# Fitting a nanobody to the helix and strand of a DUF5615 protein

An arginine at the end of a helix stood out in this site on a bacterial DUF5615 domain-containing protein. The framework, CDR2 and CDR3 of the starting nanobody all met it, while the long CDR3 also ran alongside a nearby target strand. All structures and outcomes described here were computed, and none was measured.

Target sequence: MRLKVDENLPEEVAELLRQAGHDASTVLEQGLGGRADPDIARVCATEGRALLTLDVDFANVRRYSPSDYQGLIVMRLARQDKPHVLGVVRRLIALLEREPVERRLWIVEEERVRVRE

Starting nanobody: EVQLLESGGGEVQPGGSLRLSCAASGFTFSLYSMSWYRQAPGKQREWVSTIFTSGGTRYAESVKGRFTISRDNAKNTLYLQMSSLRAEDTAVYYCAKSNQEPLGDYLPLGYEPYWGQGTLVTVKP

The predicted pose of the binder on its target:
């Protein structure tokens, strides 16, 4: 599937997604670093990409209706160090391959994903 | 018990076509997403395609436009139509059942799917 990886995630995340067979682009690779959240969301919608991010503001369904996006994947983790984030991302990629994310909000925790529509 | 039996593998020339099948039993087939994975010798198993219960499909970029996943819920059968085959498509192809049981609004992270035994596809030079 097609994804946008936010600048607040380790750059290795996009490589993991590509190795798993996805079309991943990053906010930084497109020169969008430092852009406001609504701008990043608009780019994802325009490009038909799911957003993967650590920024919990994207979990606000009143501001970012899941029905308008190809997926909003917000990681809400107890720790945000790189090895921990990458370990969770590897398990998340496996779930993403097998479960629908289009027009849904996924709130990702270490052992589970909460799905909102 | 869940059983997944792949068939349709074989040898084919570059640019050729094959159709893989996966016969499923031991569960209500129509209620689960179904996937194809593949593993080339010496490499990790990689995701190929998924068909959801809605009929929506997802493909790895390396096969998009060449492979078509489909299902026949009346026959409990998953299919993979492969065309424009290349040497890099040589692998054992596995059918996989999503292991989704609803727990309210949650999906467990890190579960293993149920795997078939695989069918070999060889694209000859």
């Amino acid at each position: 599937m097609r994804l946008k990886v936010d600048e607040n995630l380790p750059e290795e995340v996009a490589e993991l997604l590509r190795q798993a067979g996805h079309d991943a682009s990053t906010v930084l690779e497109q020169g969008l670093g430092g852009r406001a959240d609504p701008d990043i969301a608009r780019v994802c919608a325009t490009e038909g990409r799911a957003l993967l991010t650590l920024d919990v503001d994207f979990a606000n369904v009143r501001r970012y209706s899941p029905s308008d996006y190809q997926g909003l994947i917000v990681m809400r983790l107890a720790r945000q160090d790189k090895p921990h984030v990458l370990g969770v991302v590897r398990r998340l990629i496996a779930l993403l391959e097998r479960e629908p994310v289009e027009r849904r909000l996924w709130i990702v925790e270490e052992e589970r994903v909460r799905v909102r529509e | 018990e869940v059983q997944l039996l792949e068939s349709g593998g074989g040898e084919v020339q570059p640019g050729g076509s094959l159709r893989l099948s996966c016969a499923a039993s031991g569960f209500t087939f129509s209620l689960y997403s179904m996937s194809w994975y593949r593993q080339a010798p010496g490499k990790q198993r990689e995701w190929v395609s998924t068909i959801f219960t809605s009929g929506g499909t997802r493909y790895a970029e390396s096969v998009k436009g060449r492979f078509t996943i489909s299902r026949d819920n009346a026959k409990n059968t998953l299919y993979l139509q492969m065309s424009s085959l290349r040497a890099e498509d040589t692998a054992v192809y596995y059918c996989a059942k999503s292991n989704q049981e609803p727990l309210g609004d949650y999906l467990p992270l890190g579960y293993e799917p149920y795997w078939g035994q695989g069918t070999l596809v060889t694209v000859k030079p």

Numbering is sequential along each chain, with no antibody scheme, making that arginine target Arg98. Each mutant was built from and compared with the reference, the best design up to that point. All changes were in the nanobody.

## Around the end of the helix

The first mutant combined Thr50 to Gly in CDR2 with Pro113 to Leu in CDR3. Both original residues rested against target Arg98, and Thr50 also hydrogen-bonded to the backbone of target Glu97. The mutant came out far behind in the prediction. It had no reliable binding pose, so new contacts could not be read. Either change may have disturbed the seating of Arg98.

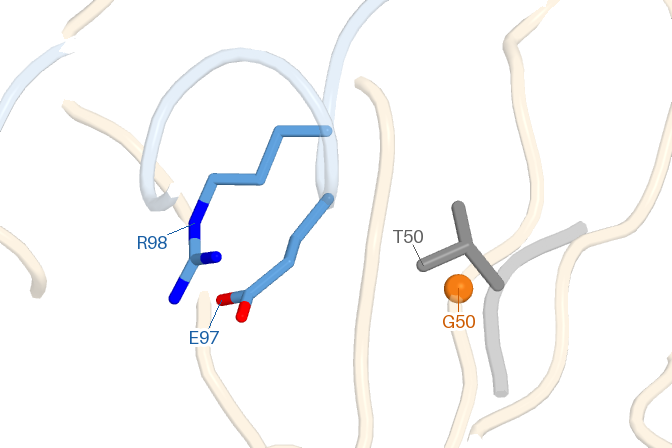
Thr50 to Gly beside target Glu97 and Arg98, with the old side chain in gray, the new in orange and target residues in blue. These views use one predicted model apiece and draw its polar contacts as dashes; only those that persist from model to model count as bonds in the text.

## Where CDR3 met the strand

Gly56 to Ser in CDR2 came with Leu107 to Tyr in CDR3. Gly56 had no lasting target contact. Leu107 occupied a patch formed by target Leu95, Glu99, Trp106 and Val115, and its backbone hydrogen-bonded to that of target Val113. The modelled interface improved, and this became the reference. Tyr107 kept the same partners and Ser56 found none, so the contacts did not explain the gain, although the ring may have covered the patch more fully.

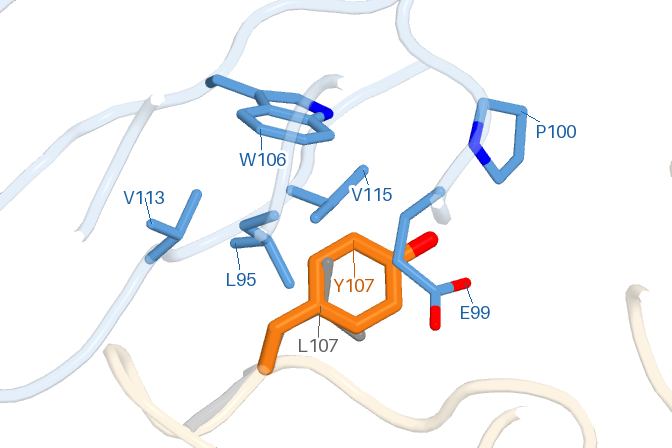
Leu107 to Tyr among target Leu95, Glu99, Trp106 and Val115.

Next came Gln100 to Ile and Pro108 to Trp, both in CDR3. Gln100 had only grazed target Glu99, as Pro108 had target Leu95, Glu111 and Arg112. This mutant was predicted to bind more tightly, and both changes were carried forward. Ile100 remained peripheral, while Trp108 lay against target Arg112 and Arg114. An indole offers a broad face to arginine side chains, a plausible benefit, although neither change was tested alone.

The pose also shifted, giving up contacts with target Met1, Gly21 and His22. In the new arrangement, the backbone of nanobody Tyr107 paired with target Val115, and nanobody Leu109 took over the Leu95 patch and the bond to target Val113. CDR3 had in effect slid two residues along the strand.

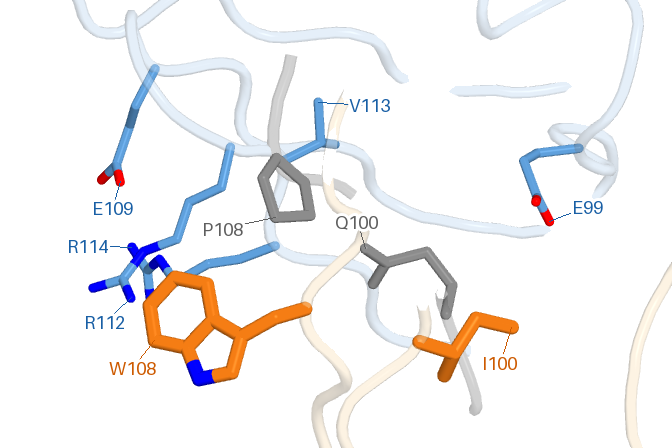
Pro108 to Trp and Gln100 to Ile with target Glu99, Arg112 and Arg114, the old binder overlaid on the new pose.

Tyr106 to Leu was paired with Pro113 to Tyr. Tyr106 had spread across target Ile107, Arg114, Val115 and Arg116, while Pro113 bordered target Arg98. The modelled interface deteriorated sharply, and no dependable pose emerged. Both mutants that replaced Pro113 had now fared badly, suggesting that its compact, rigid ring mattered, but each carried a second change.

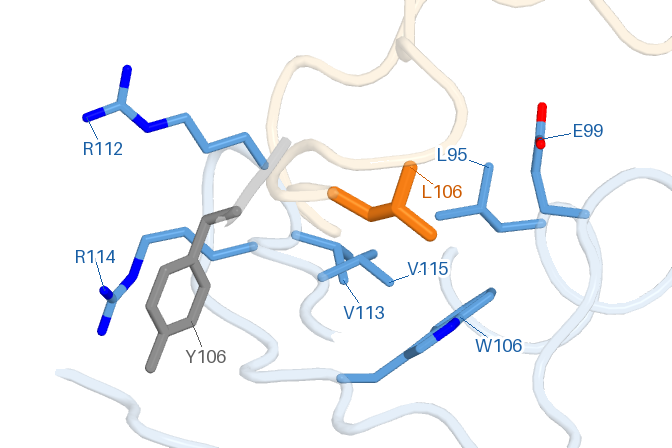
Tyr106 to Leu, overlaid on the earlier design's pose, with target Arg112, Val113, Arg114 and Val115.

Another CDR3 mutant joined Ser98 to Ile with Tyr107 to Arg. Ser98 had brushed target Glu99, and Tyr107 had lain against target Val115. Predicted binding was much weaker. Yet Ile98 contacted Glu99, and Arg107 kept the backbone bond while adding a salt bridge to target Glu117. Arg107 also approached target Arg104, so charge repulsion, or crowding at position 98, may have outweighed the additions.

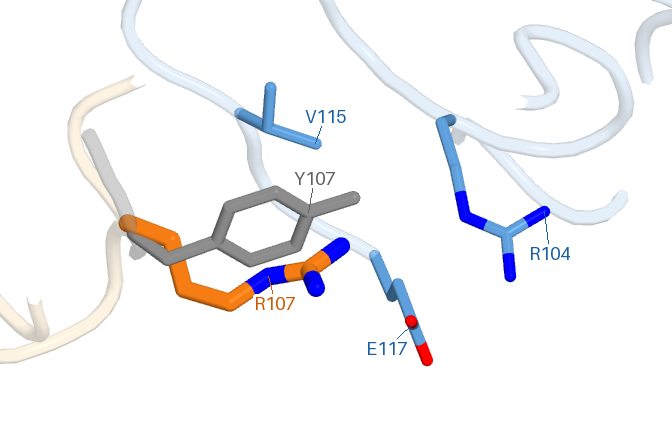
Tyr107 to Arg near target Arg104, Val115 and Glu117.

## The aromatic contacts

Phe52 to Val in CDR2 and Tyr106 to Ser were tried together. Phe52 had covered target Arg98, Glu99 and Pro100, and Tyr106 had lain along the strand. The mutant came out about level in the prediction, and the reference stayed. Val52 only skimmed Pro100, whereas Ser106 hydrogen-bonded to target Arg114 and still met Arg116. Nanobody Trp108 also reached target Glu109 and Val113. Neither ring appeared indispensable, though gains may have masked losses.

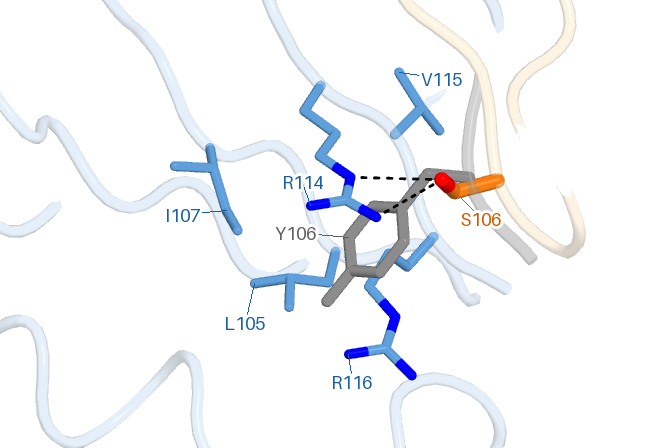
Tyr106 to Ser beside target Ile107, Arg114, Val115 and Arg116.

Tyr111 to Phe was a single change in CDR3. The tyrosine had nestled among target Arg91, Leu95, Glu111, Arg112 and Val113, hydrogen-bonding to the backbone of target Glu109 and, through its own backbone, to target Arg98. Predicted binding was essentially unchanged, and Tyr111 was retained. Phenylalanine preserved everything except the Glu109 bond, suggesting that the hydroxyl added little.

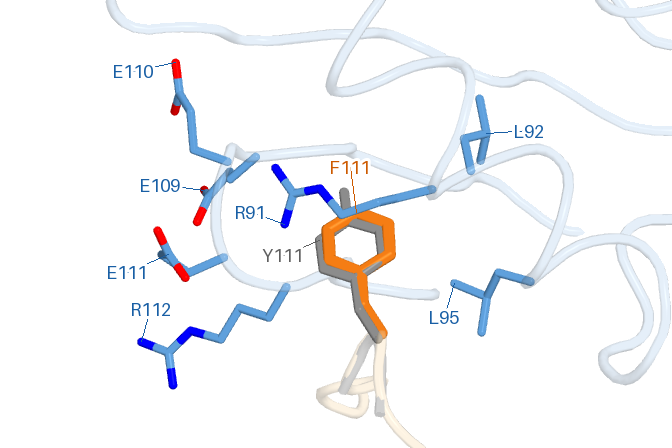
Tyr111 to Phe among target Arg91, Leu95, Glu109, Glu111 and Arg112.

## Facing target Glu99

Ser98 to Asn altered the small nanobody residue at the fringe of target Glu99. The mutant was predicted to bind more weakly and was set aside. Asn98 nevertheless pressed against target Arg98 and Glu99 and hydrogen-bonded to both. Polar groups must shed water to form such bonds, and in a tight space the new bonds may not have repaid that cost.

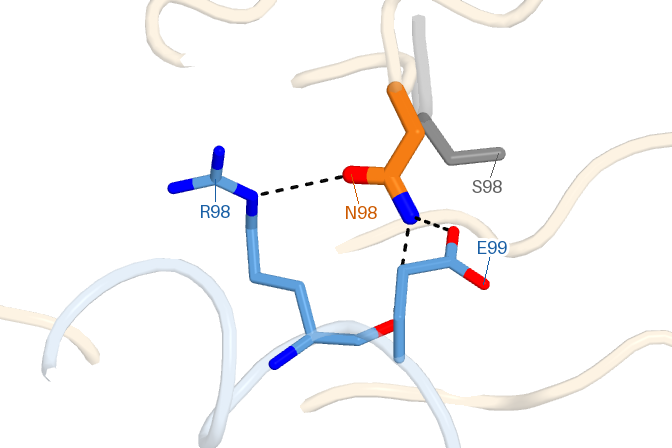
Ser98 to Asn next to target Arg98 and Glu99.

Ser98 to Tyr put a ring in place of the same light contact. This mutant fell far behind in the prediction and could not be placed reliably on the target. Together with the asparagine and the earlier isoleucine, it suggested that the position had little room for anything larger than serine.

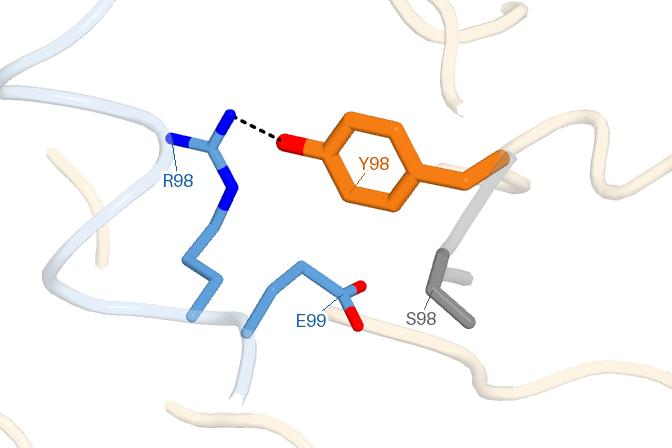
Ser98 to Tyr with target Arg98 and Glu99.

## Between helix and strand

Arg58 to Met in CDR2 accompanied Leu109 to Val in CDR3. Arg58 had hydrogen-bonded to the backbone of target Leu96, and Leu109 had covered target Leu95, Glu99, Trp106 and Val115. The modelled interface deteriorated greatly. Met58 lost the hydrogen bond, and Val109 kept its backbone pairing but no longer reached Trp106 or Val115. The lost bond near the helix end, or an awkward fit of the branched valine, could have been responsible.

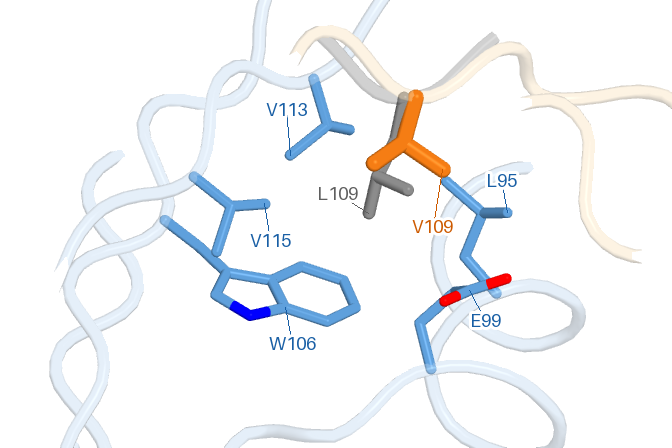
Leu109 to Val facing target Leu95, Glu99, Trp106, Val113 and Val115.

Gly110 to Ser changed a CDR3 residue in only faint contact with target Leu95 and Arg98. The mutant came out ahead in the prediction and became the reference. Ser110 touched the target no more than glycine had, but nanobody Ser98 gained a hydrogen bond to target Glu99, and Trp108 gained contact with target Val113. Serine permits fewer backbone shapes than glycine, so it may have steadied the loop.

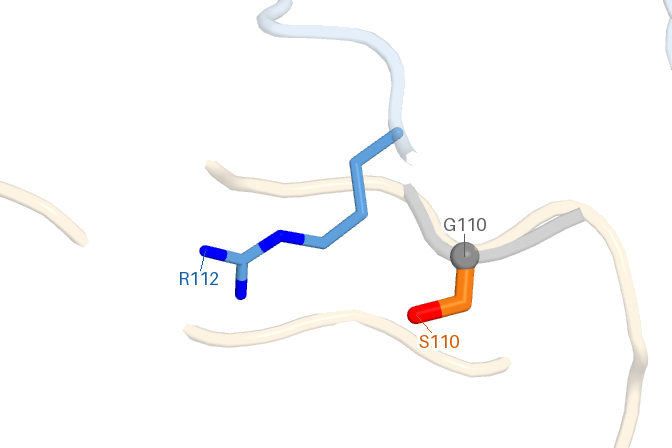
Gly110 to Ser, shown with target Arg112.

Leu109 to Ala followed, at the residue spanning target Leu95, Glu99, Trp106, Val113 and Val115. The modelled interface neither improved nor deteriorated appreciably, and leucine stayed. Ala109 retained the Leu95 contact and the backbone bond to Val113, while nanobody Tyr107 replaced Ser98 in bonding to Glu99. Backbone pairing may thus have mattered more than filling the patch, and lost bulk alone seemed a poor explanation for the earlier valine mutant.

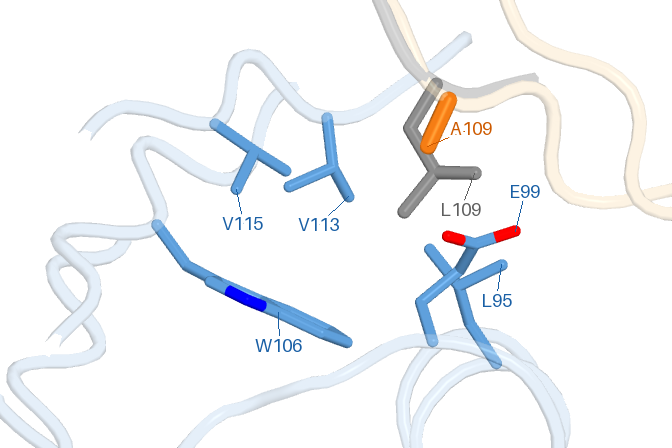
Leu109 to Ala opposite target Leu95, Glu99, Trp106, Val113 and Val115.

Thr50 to Glu was combined with Ser110 to Asp. Thr50 had bonded to the backbone of target Glu97 and leaned on Arg98, while Ser110 had lightly met target Leu95 and Arg98. The mutant was predicted to bind far more weakly, with no trustworthy pose. Despite the nearby arginine, new carboxylates may have been costly to bury or repelled by target Glu97 and Glu99.

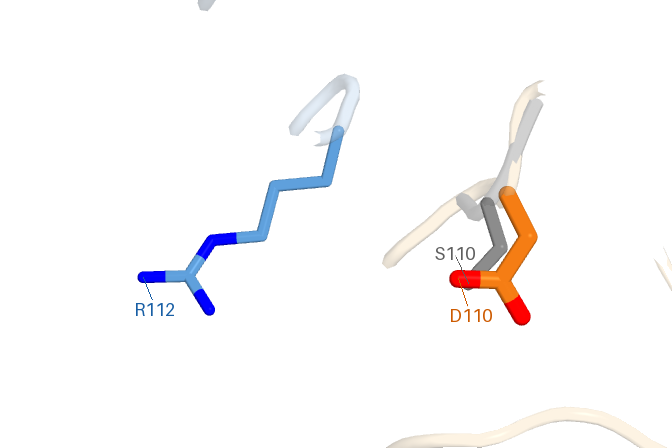
Ser110 to Asp, shown with target Arg112.

The next mutant carried Tyr106 to Ile and Leu109 to Phe. Tyr106 had contacted target Arg114, Val115 and Arg116, and Leu109 the patch around target Leu95. It came out far behind in the prediction. Ile106 held only Arg116. Phe109 kept all of leucine's partners, but nanobody Ser98, Asp105 and Trp108 each lost an interaction. The larger ring may have displaced the loop, or isoleucine may have suited the strand poorly.

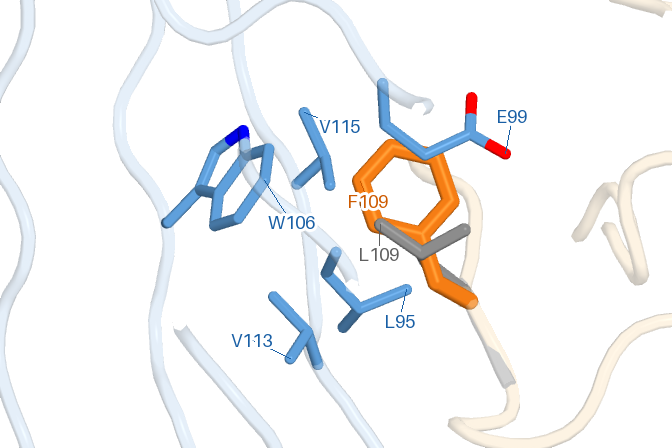
Leu109 to Phe against target Leu95, Glu99, Trp106, Val113 and Val115.

## The arginine-rich strand and its surroundings

Trp108 to Tyr came with Tyr111 to Ile. Trp108 had covered target Arg112, Val113 and Arg114, while Tyr111 had bridged helix and strand. A large deterioration of the modelled interface followed. The pose shifted, Tyr108 met only Arg112, and Ile111 kept just its backbone bond to target Arg98. Since phenylalanine had been tolerated at 111, lost aromatic surface at one or both positions was a likely cause.

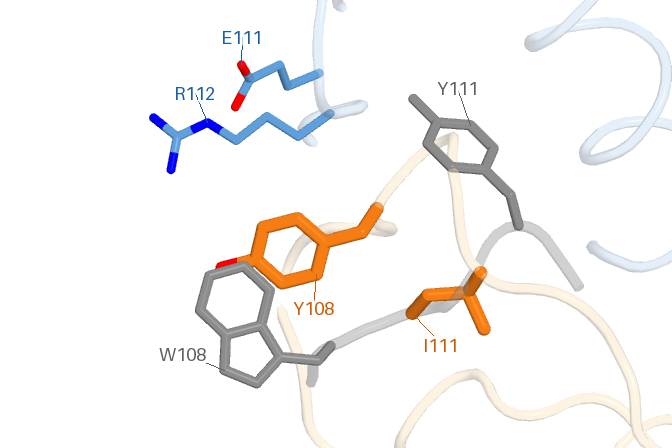
Tyr111 to Ile and Trp108 to Tyr with target Glu111 and Arg112, the old binder overlaid on the new pose.

Tyr107 to Leu and Trp108 to Pro restored two starting residues. Tyr107 had paired with target Val115, and Trp108 had rested on the strand's arginines. Binding was predicted to be much weaker. Leu107 returned to target Leu95 and the backbone of Val113, and Pro108 made only glancing contacts. Because Tyr107 had earlier occupied this original alignment too, the reversal suggested that position 108 influenced how the strands paired. Proline lacks both the indole surface and a backbone NH.

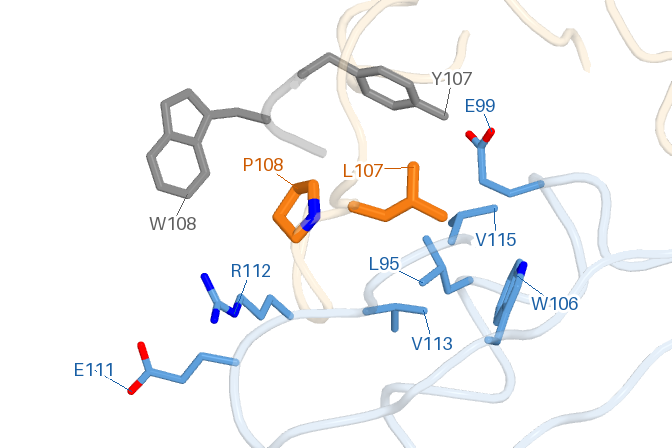
Tyr107 to Leu and Trp108 to Pro with target Leu95, Arg112, Val113 and Val115, the old binder overlaid on the new pose.

Ile100 to Asp was tried with Leu109 to Ala. Ile100 had no persistent target contact, whereas Leu109 sat on the patch around target Leu95. The mutant trailed the reference by a wide margin in the prediction, and its pose was uncertain. Alanine alone had been tolerated, which pointed to Asp100 or the combination. The new charge may have been repelled by target Glu99 or unsettled the loop.

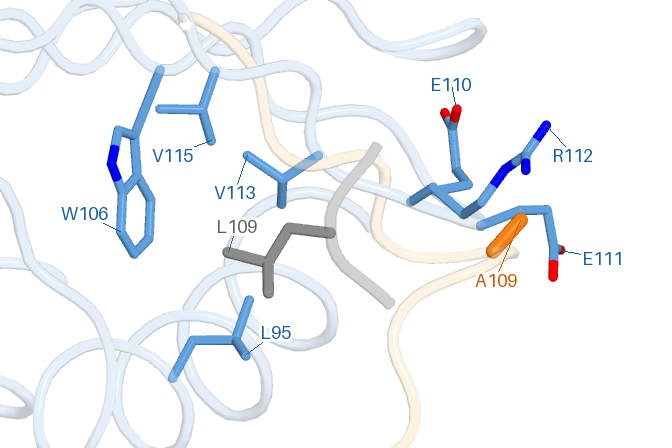
Leu109 to Ala, overlaid on the earlier design's pose, with target Leu95, Trp106, Val113 and Val115.

Asp105 to Glu in CDR3 was paired with Leu109 to Phe. Asp105 had touched target Arg116, and Leu109 its usual patch. The modelled interface deteriorated severely, even though Glu105 formed a salt bridge with Arg116. As in the other Phe109 mutant, the patch contacts survived while nanobody Ser98 lost its bond to target Glu99 and Trp108 lost target Val113. That repetition implicated phenylalanine, though it was never tested alone.

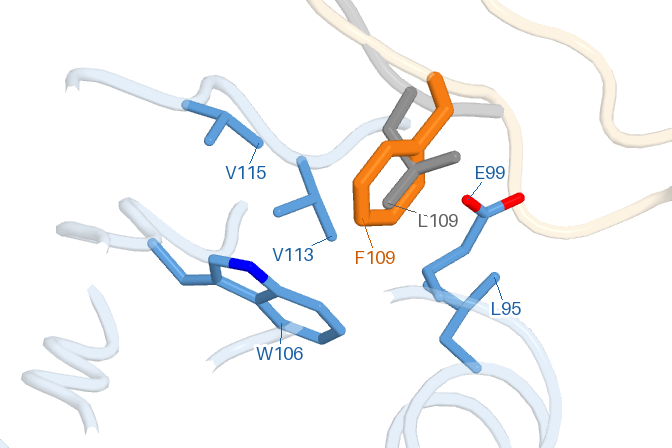
Leu109 to Phe amid target Leu95, Glu99, Trp106, Val113 and Val115.

## The whole interface

The best design was the reference established by Gly110 to Ser, which also carried Gly56 to Ser, Gln100 to Ile, Leu107 to Tyr and Pro108 to Trp. It came out far ahead of the starting nanobody in the prediction, with a confidently modelled interface.

Final nanobody: EVQLLESGGGEVQPGGSLRLSCAASGFTFSLYSMSWYRQAPGKQREWVSTIFTSGSTRYAESVKGRFTISRDNAKNTLYLQMSSLRAEDTAVYYCAKSNIEPLGDYYWLSYEPYWGQGTLVTVKP

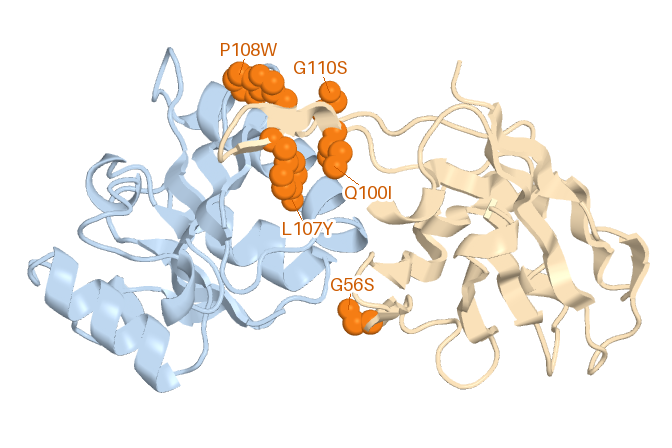
The final complex, with the target in pale blue, the nanobody in pale orange and side chains that differ from the start as orange spheres.

The predictions favored a CDR3 whose backbone paired with target Val115 and Val113 through positions 107 and 109. The preferred loop had tyrosine at 107, tryptophan at 108 against target Arg112 and Arg114, leucine or alanine at 109, serine at 110, and tyrosine or phenylalanine at 111. Around target Arg98, the favored design kept nanobody Tyr37, Thr50, Phe52 and Pro113, with Arg58 bonded to the helix backbone and a small serine at 98 facing target Glu99.

The predictions disfavored larger residues at nanobody position 98. On the less certain evidence of paired changes, they also disfavored phenylalanine at 109, arginine at 107, acidic residues at 50, 100 or 110, and replacement of Thr50, Arg58, Trp108 or Pro113. Overall, they favored preserving the loop's fit along the strand over adding individual hydrogen bonds or salt bridges.